Scientist: An arginine on the binder, reaching towards two asparagines on the target, is the contact that stands out at this site. The target is a GNAT family acetyltransferase from Streptococcus merionis, possibly one domain of it, and the binder is a 92-residue miniprotein.
Target: MKIISYQKDYLDDCLSLYQVLGYPVDKLSLDDRLKAILSQEDYQLDLAIIEHRAVGMIAYAKMPFFERDGSYLRILALAVHGDYQRRGVGNALLEHLKQVARKENSLALAVNSGLTEERKGAHQFYLANGFKPSTQGFGRYL
Starting binder: SAEGAALGGFDLDGFSDEQFDRNYDFVLDLFDIVDDNAETLSEEEIEEKLESKFEDFLDEVSDWSDDNKETLKALFRRGKANMLEDLRFKRQ

Structure prediction before any mutation:
Amino acid sequence: MKIISYQKDYLDDCLSLYQVLGYPVDKLSLDDRLKAILSQEDYQLDLAIIEHRAVGMIAYAKMPFFERDGSYLRILALAVHGDYQRRGVGNALLEHLKQVARKENSLALAVNSGLTEERKGAHQFYLANGFKPSTQGFGRYL
Amino acid sequence: SAEGAALGGFDLDGFSDEQFDRNYDFVLDLFDIVDDNAETLSEEEIEEKLESKFEDFLDEVSDWSDDNKETLKALFRRGKANMLEDLRFKRQ
Repeated sequence: MKIISYQKDYLDDCLSLYQVLGYPVDKLSLDDRLKAILSQEDYQLDLAIIEHRAVGMIAYAKMPFFERDGSYLRILALAVHGDYQRRGVGNALLEHLKQVARKENSLALAVNSGLTEERKGAHQFYLANGFKPSTQGFGRYL
Repeated sequence: SAEGAALGGFDLDGFSDEQFDRNYDFVLDLFDIVDDNAETLSEEEIEEKLESKFEDFLDEVSDWSDDNKETLKALFRRGKANMLEDLRFKRQ
């Protein structure tokens, strides 16, 4: 398994990963969306590759702290193809992100995860990877 | 999303909601063991406490399926490894 930065050659695999994520999208719209997002220096999408297929993805942003010097990485999306679950792909993506953070001297990894029943597996996944529950998040759509 | 990261493909087969909740509380207890002892105990002493806590947990859930107990063991090994690595890093 190899972890690489997003490349357009993997766009079709990313369509499948977006379906797993619960946000189905057509190819042209996803291509435009990723071009726009990834043109921004602090945003990254990394792919887990097995046998020339992207079977997992992690999207994250480098975030400066306001309350102290330094930065952290915020996880914005993480998906693993259904046929590759329980093969350590998610664990490998988080281990990779830990190494990215260490190399660039980011001080923390952060993720917010919803409170719904469907998210209990994700909570367990993050706990097993050293994330602590720390704060309650609040959101308001306008 | 504005409320949290988009997530997909996190399926730990065979756990009920109650089993997820039980393991969640157990892992919080592990974090407390590390945090409460980080300034006073060696890494080896902390690991021993984590392992003792896990043995007690396995006794408490002895009626869970063999597959579910194997999943708990894998989760514990990974969680312990991450907690101890973070402790080592903080002490440097």
How far can we trust what is said about these two?

Colleague: Structures and binding outcomes alike are computed from predicted models, not measured. In the starting model, the binder's Arg78, on helix 3, hydrogen-bonds to the target's Asn91 and Asn129. The binder's first strand and loop lie near target strand residues 76 to 80, and its helix 1 runs past Lys120, Gln124 and Leu127.

Scientist: Start with that arginine. What does p.Phe10Ser/p.Arg78Glu do, with Phe10 in the loop before helix 1?

Colleague: This variant is predicted to strongly destabilize the complex, so the start remains the best design so far. Phe10 packs on the target's Leu78, Ala122 and Phe125, while Arg78 bonds to Asn91 and Asn129. With both swaps, the model finds no placement it trusts, so no new contacts can be read. Losing a large aromatic and reversing a charge may both hurt, but the pair can't be separated.

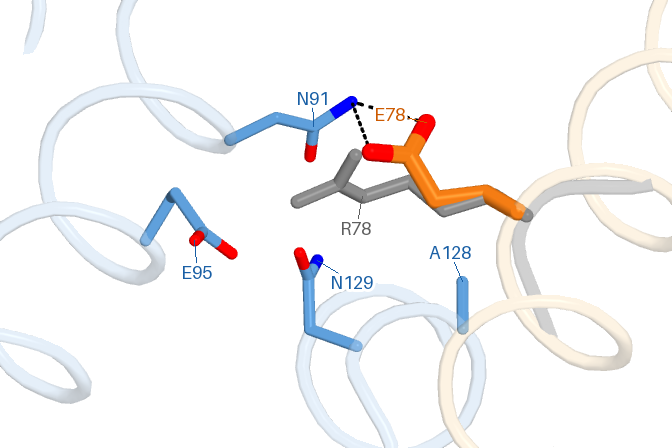
Close-up of p.Arg78Glu, with the old side chain in gray, the new one in orange and the target's Asn91, Glu95, Ala128 and Asn129 in blue. Here and below, any dashes link polar atoms that lie close in one sampled model; only those that persist from model to model count as bonds in the text.

Scientist: Next is p.Phe15Gln/p.Asp17His, where helix 1 begins. Asp17 sits near the target's Glu117, like charge facing like. Does changing it help?

Colleague: No, predicted binding is greatly reduced, and neither swap is kept. Phe15 packs on Gln124 in the starting design, and Asp17 rests against Glu117. The variant's placement is too uncertain to show what replaces them. Trading the greasy Phe15 for a polar side chain is a plausible cost, though not an isolated one.

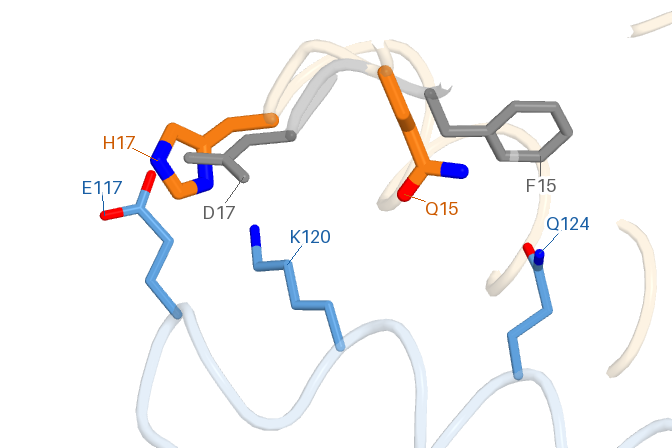
Close-up of p.Phe15Gln and p.Asp17His, laid onto the earlier design's pose, with the target's Glu117, Lys120 and Gln124.

Scientist: What about p.Leu28Met/p.Leu75Val, one swap on helix 1 and one on helix 3?

Colleague: It is predicted to destabilize the complex by a wide margin, and the start still leads. Leu28 packs on the target's Pro133 and Leu75 on Gln124; afterwards, neither has a reliable position. Both swaps are conservative, and the old contacts alone don't explain so large a drop.

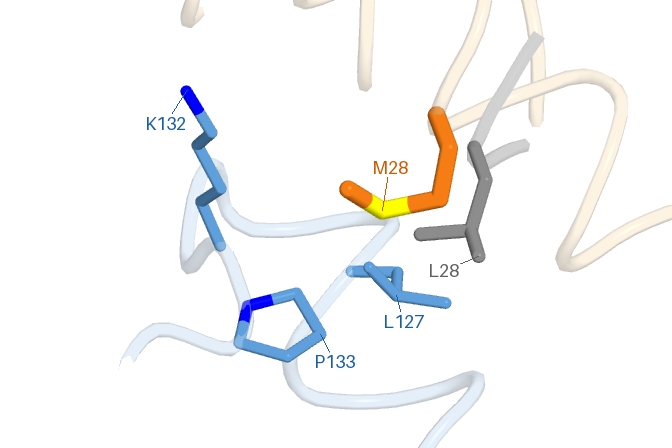
Close-up of p.Leu28Met beside the target's Leu127, Lys132 and Pro133.

Scientist: Then p.Ala6Asn/p.Leu12Thr/p.Leu75His, with two swaps in the loop and one on helix 3?

Colleague: Predicted binding is reduced, so none of the three is carried forward. Ala6 begins against Leu21, Tyr23 and Ala77, with backbone pairing to Leu76 and Leu78. Asn6 instead packs on Val80 and hydrogen-bonds to its backbone. His75 gains hydrogen bonds to Gln124, while residue 12 has only slight contact either way. The binder shifts, and backbone bonds from Ala5 to Asn112 and from Gly8 to Leu78 disappear. The new polar bonds probably don't repay that lost pairing.

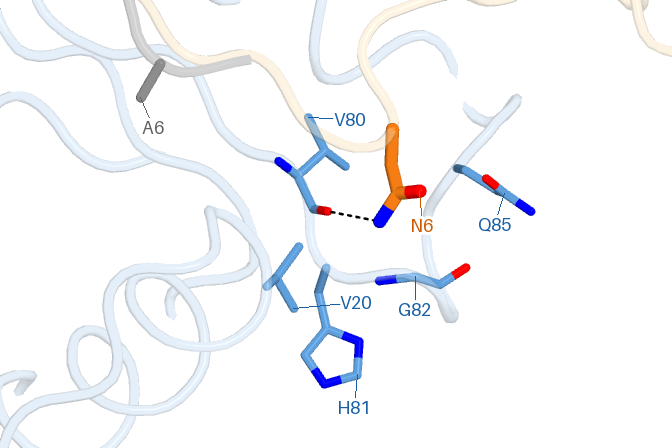
Close-up of p.Ala6Asn, with the old binder laid onto the new pose, near the target's Val20, Val80, His81, Gly82 and Gln85.

Scientist: Now p.Phe10Ile/p.Leu12Lys, both in the loop. Does residue 10 need its ring?

Colleague: Predicted binding is essentially unchanged, which is no reason to replace the best design so far. Ile10 still packs on the target's Phe125 but leaves Leu78 and Ala122. Lys12 finds no lasting partner, and Leu12 had little contact to lose. A greasy residue at position 10 may preserve enough of the contact in this setting.

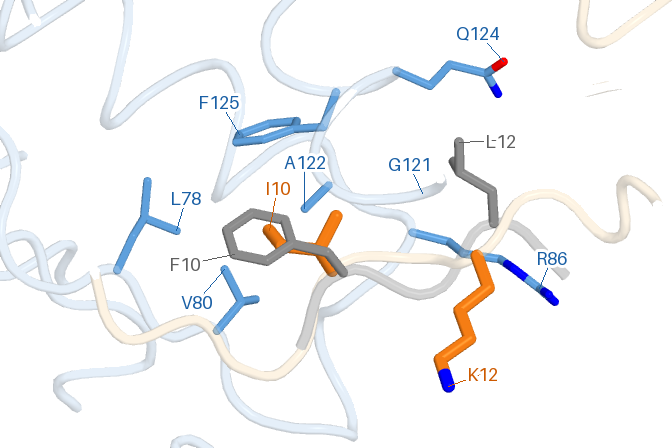
Close-up of p.Phe10Ile and p.Leu12Lys around the target's Leu78, Val80, Arg86, Gly121, Ala122, Gln124 and Phe125.

Scientist: Staying in that stretch, how does p.Ala5Gly/p.Leu7Tyr/p.Asp11Asn fare?

Colleague: It is predicted to stabilize the complex, and all three swaps are carried forward. Leu7 packed on Leu78 and Tyr126; Tyr7 packs on Gly121, Ala122 and Phe125. Asn11 hydrogen-bonds to Arg86, which Asp11 only grazed. Gly5 gives up Ala5's packing on Leu76 and its backbone bond to Asn112. The pose moves as well, with Phe10 now reaching Ala128. The broader aromatic contact at Tyr7 may contribute, but the gain belongs to the trio.

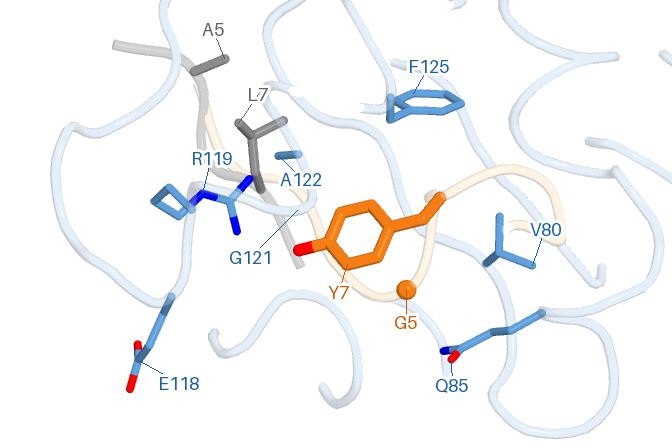
Close-up of p.Leu7Tyr and p.Ala5Gly, with the old binder laid onto the new pose, near the target's Val80, Gln85, Glu118, Arg119, Gly121, Ala122 and Phe125.

Scientist: On that new design, what does p.Asn11Tyr/p.Leu28Met do?

Colleague: Predicted binding is sharply reduced, so Asn11 and Leu28 stay. Tyr11 still packs on Arg86 but loses the hydrogen bond, whereas Met28 keeps its contact with Pro133. The pose shifts: Ala2 and Glu3 gain Tyr141, while Phe10 leaves Ala128 and Tyr24 leaves His123. Those losses fit the direction of the change, but don't fully account for its size.

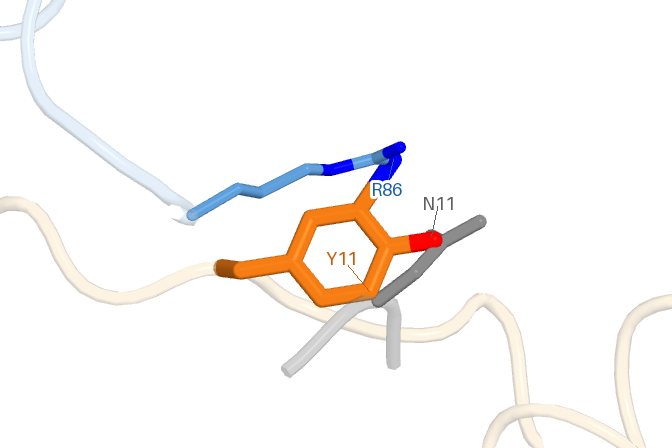
Close-up of p.Asn11Tyr, with the old binder laid onto the new pose, beside the target's Arg86.

Scientist: And p.Asp17Thr/p.Asn82Asp, which removes a charge on helix 1 and adds one on helix 3?

Colleague: This variant is predicted to destabilize the complex strongly, and it is dropped. Asn82 hydrogen-bonds to the target's Lys98 and to the backbone of Ala128, and packs on Asn129. Asp17 merely sits near Glu117. No dependable pose emerges, so the fate of those bonds is unknown. An acid might have been expected to suit Lys98, yet the pair offers no support for that idea.

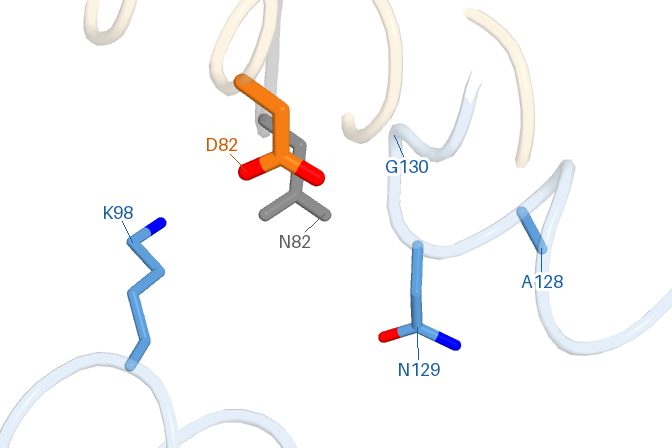
Close-up of p.Asn82Asp with the target's Lys98, Ala128, Asn129 and Gly130.

Scientist: Next, p.Ala2Pro/p.Phe20Arg. Ala2 is on the first strand, and Phe20 is on helix 1.

Colleague: Predicted binding falls a long way, leaving the best design so far in place. Ala2 makes backbone hydrogen bonds with Leu76 and Leu78, and Phe20 packs on Lys120, Gly121 and Gln124. The model can't place the variant with confidence. Proline has no backbone NH to offer a strand, and arginine brings positive charge close to Lys120; either could matter.

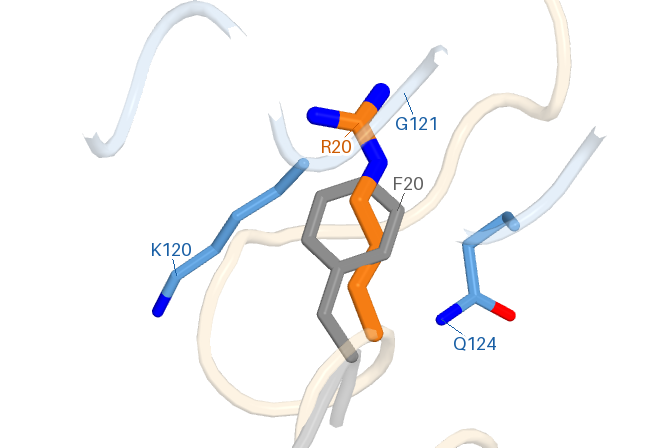
Close-up of p.Phe20Arg beside the target's Lys120, Gly121 and Gln124.

Scientist: What of p.Glu3Leu/p.Asn82Ser, on the first strand and helix 3?

Colleague: It is predicted to destabilize the complex, and neither swap is adopted. Leu3 packs on Leu78, Ala122, Phe125 and Tyr126, but Glu3's hydrogen bond to Tyr126 is gone. Ser82 keeps the Ala128 backbone bond and loses the one to Lys98. Arg78 also loses a hydrogen bond to Asn91. Extra greasy contact probably doesn't make up for the missing polar ones.

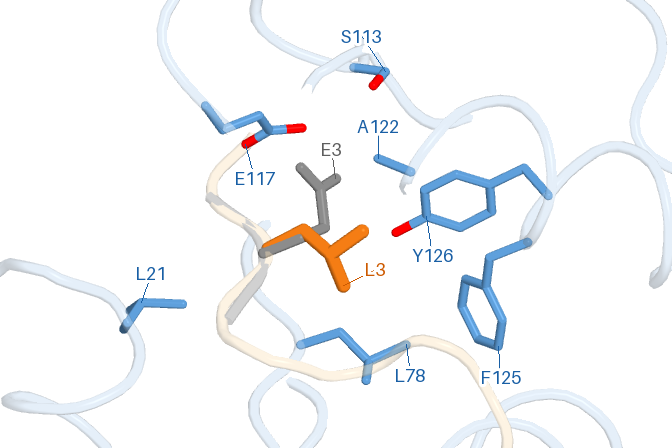
Close-up of p.Glu3Leu among the target's Leu21, Leu78, Ser113, Glu117, Ala122, Phe125 and Tyr126.

Scientist: Then p.Gly4Ala/p.Glu85Asp, again on the first strand and helix 3. Both are small changes.

Colleague: Predicted binding is improved, and both swaps join the best design so far. Ala4 adds packing on Val20 and Leu21 while keeping its backbone pairing with Leu78 and Val80. Asp85 retains the salt bridges to Lys98 and Arg102, and is no longer close to the target's Glu95. Gly8's bond to Asn91 and Asn11's to Arg86 are lost. The small methyl group at position 4 may help, though the two swaps were tested only together.

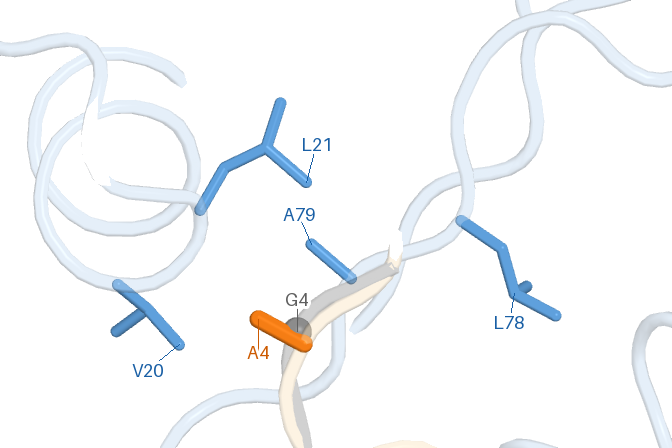
Close-up of p.Gly4Ala near the target's Val20, Leu21, Leu78 and Ala79.

Scientist: Building on that, what about p.Asn11Asp/p.Phe31Leu, in the loop and on helix 1?

Colleague: The complex is predicted to be strongly destabilized, so both original residues remain. Asn11 now has only slight contact with Arg86, but Phe31 packs on Gly130, Phe131 and Lys132. The new pose isn't dependable. Leucine's smaller, non-aromatic side chain may cover that patch less well.

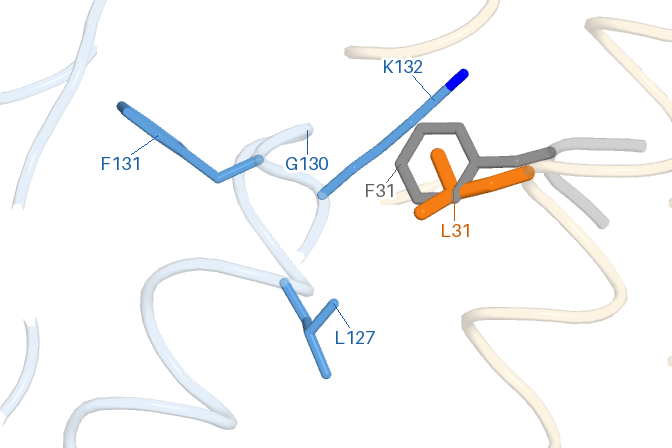
Close-up of p.Phe31Leu beside the target's Leu127, Gly130, Phe131 and Lys132.

Scientist: How about p.Ser1Leu/p.Tyr24Val, at the binder's first residue and on helix 1?

Colleague: Predicted binding is greatly reduced, and the variant is set aside. Ser1 hydrogen-bonds to the backbone of Ile75 and packs on Leu76; Leu1 only brushes Asn112. Val24 holds on to Leu127 but not His123 or Pro133. Tyr7 gains contacts with Leu78 and Gly90, apparently too little to compensate. Valine's smaller size fits the contacts lost at position 24.

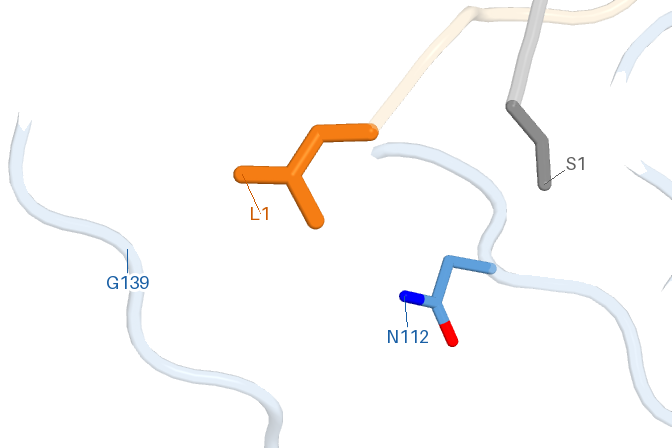
Close-up of p.Ser1Leu, with the old binder laid onto the new pose, near the target's Asn112 and Gly139.

Scientist: And p.Ala2Glu/p.Phe20Leu, which returns to two positions already tested?

Colleague: Predicted binding is unchanged, so the best design so far keeps Ala2 and Phe20. Glu2 gives up the packing on Leu21 and Tyr23 and the backbone pairing with Leu76 and Leu78, ending up lightly against Glu118 and Arg119. Leu20 still packs on Lys120 and Gln124. The pose shifts, and Tyr7 gains Leu78 and Ala79, which may offset some of the loss.

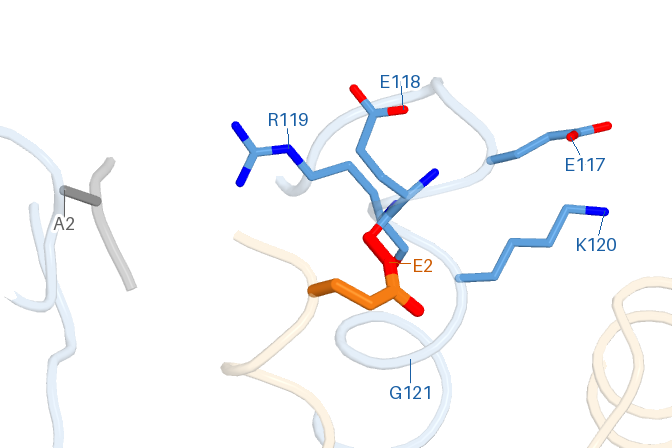
Close-up of p.Ala2Glu, with the old binder laid onto the new pose, around the target's Glu117, Glu118, Arg119, Lys120 and Gly121.

Scientist: Now p.Phe10Ile/p.Asp17Lys/p.Asp21Tyr. Lysine at 17 would put opposite charges together near Glu117. Does that pay?

Colleague: Not in this combination: it is predicted to destabilize the complex severely, and all three swaps are rejected. Phe10 packs on Asn91, Phe125 and Ala128, and Asp21 forms a salt bridge with Lys120. No trustworthy pose shows what follows. Tyrosine can't replace Asp21's negative charge, which is one plausible cost among three changes.

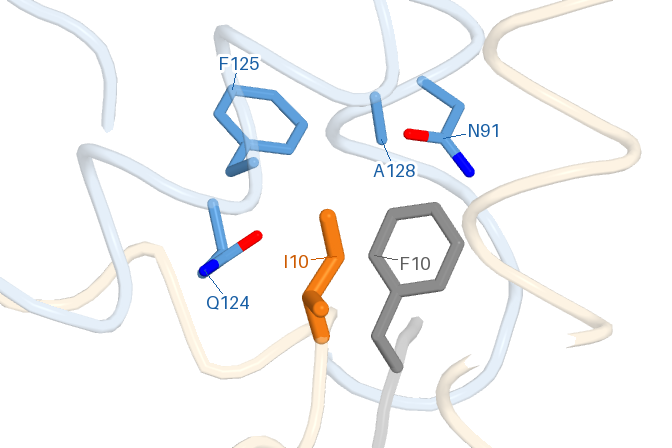
Close-up of p.Phe10Ile with the target's Asn91, Gln124, Phe125 and Ala128.

Scientist: What does p.Asp17Gln/p.Arg78Thr do, with a neutral residue at 17 and a shorter one at 78?

Colleague: Predicted binding is reduced, and the best design so far stands. Gln17 packs on Glu117 without the like charge. Thr78 touches Ala128 but loses every Arg78 contact with Asn91 and Asn129. Threonine is probably too short to replace those hydrogen bonds.

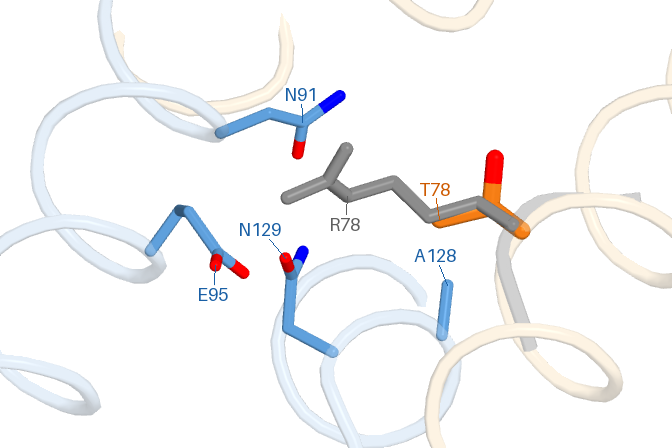
Close-up of p.Arg78Thr beside the target's Asn91, Glu95, Ala128 and Asn129.

Scientist: Which design comes out on top overall?

Colleague: The one carrying p.Gly4Ala/p.Ala5Gly/p.Leu7Tyr/p.Asp11Asn/p.Glu85Asp. Its predicted binding is far better than the start's, and its modelled interface is confident.
Final binder: SAEAGAYGGFNLDGFSDEQFDRNYDFVLDLFDIVDDNAETLSEEEIEEKLESKFEDFLDEVSDWSDDNKETLKALFRRGKANMLDDLRFKRQ

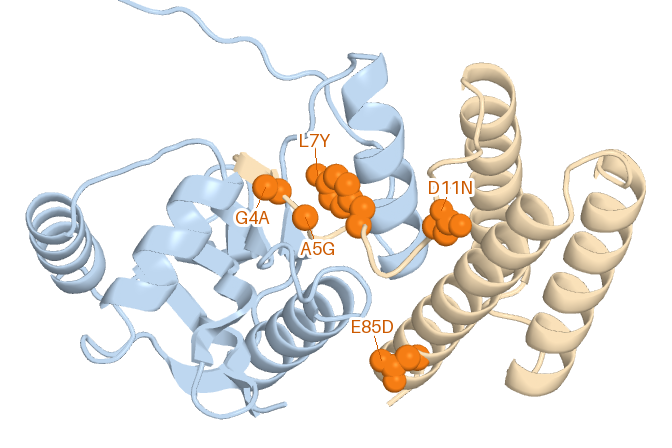
The whole final complex, with the target in pale blue, the binder in pale orange and the side chains that differ from the start as orange spheres.

Scientist: So what does this target want from a binder?

Colleague: The predictions favor a small-residue strand at binder positions 2 and 4, paired with target residues 76 to 80. Alanine at 4 is compatible with that pairing; Ala2 is less certain, since glutamate there, alongside another swap, made no difference. Tyr7 and Phe10 cover the surface around Phe125. Position 10 tolerates isoleucine in one pairing, but serine appeared only in a much weaker variant.

On helix 1, they favor greasy or aromatic residues at 15, 20, 24, 28 and 31, facing the stretch from Lys120 to Pro133. Leucine can serve at 20, whereas arginine is a risk. Asp21 and Asp35 suit Lys120 and Lys132 by charge. On helix 3, Arg78 and Asn82 supply hydrogen bonds, and an acid at 85 meets Lys98 and Arg102.

Avoid giving up the polar contacts at 78 and 82 or shrinking Tyr24 and Phe31. Don't assume that relieving the like charge at Asp17 will help: none of its four replacements came with a gain. Most swaps were tested together, so these are leanings rather than rules for single positions, and whether any of these designs really binds remains unknown.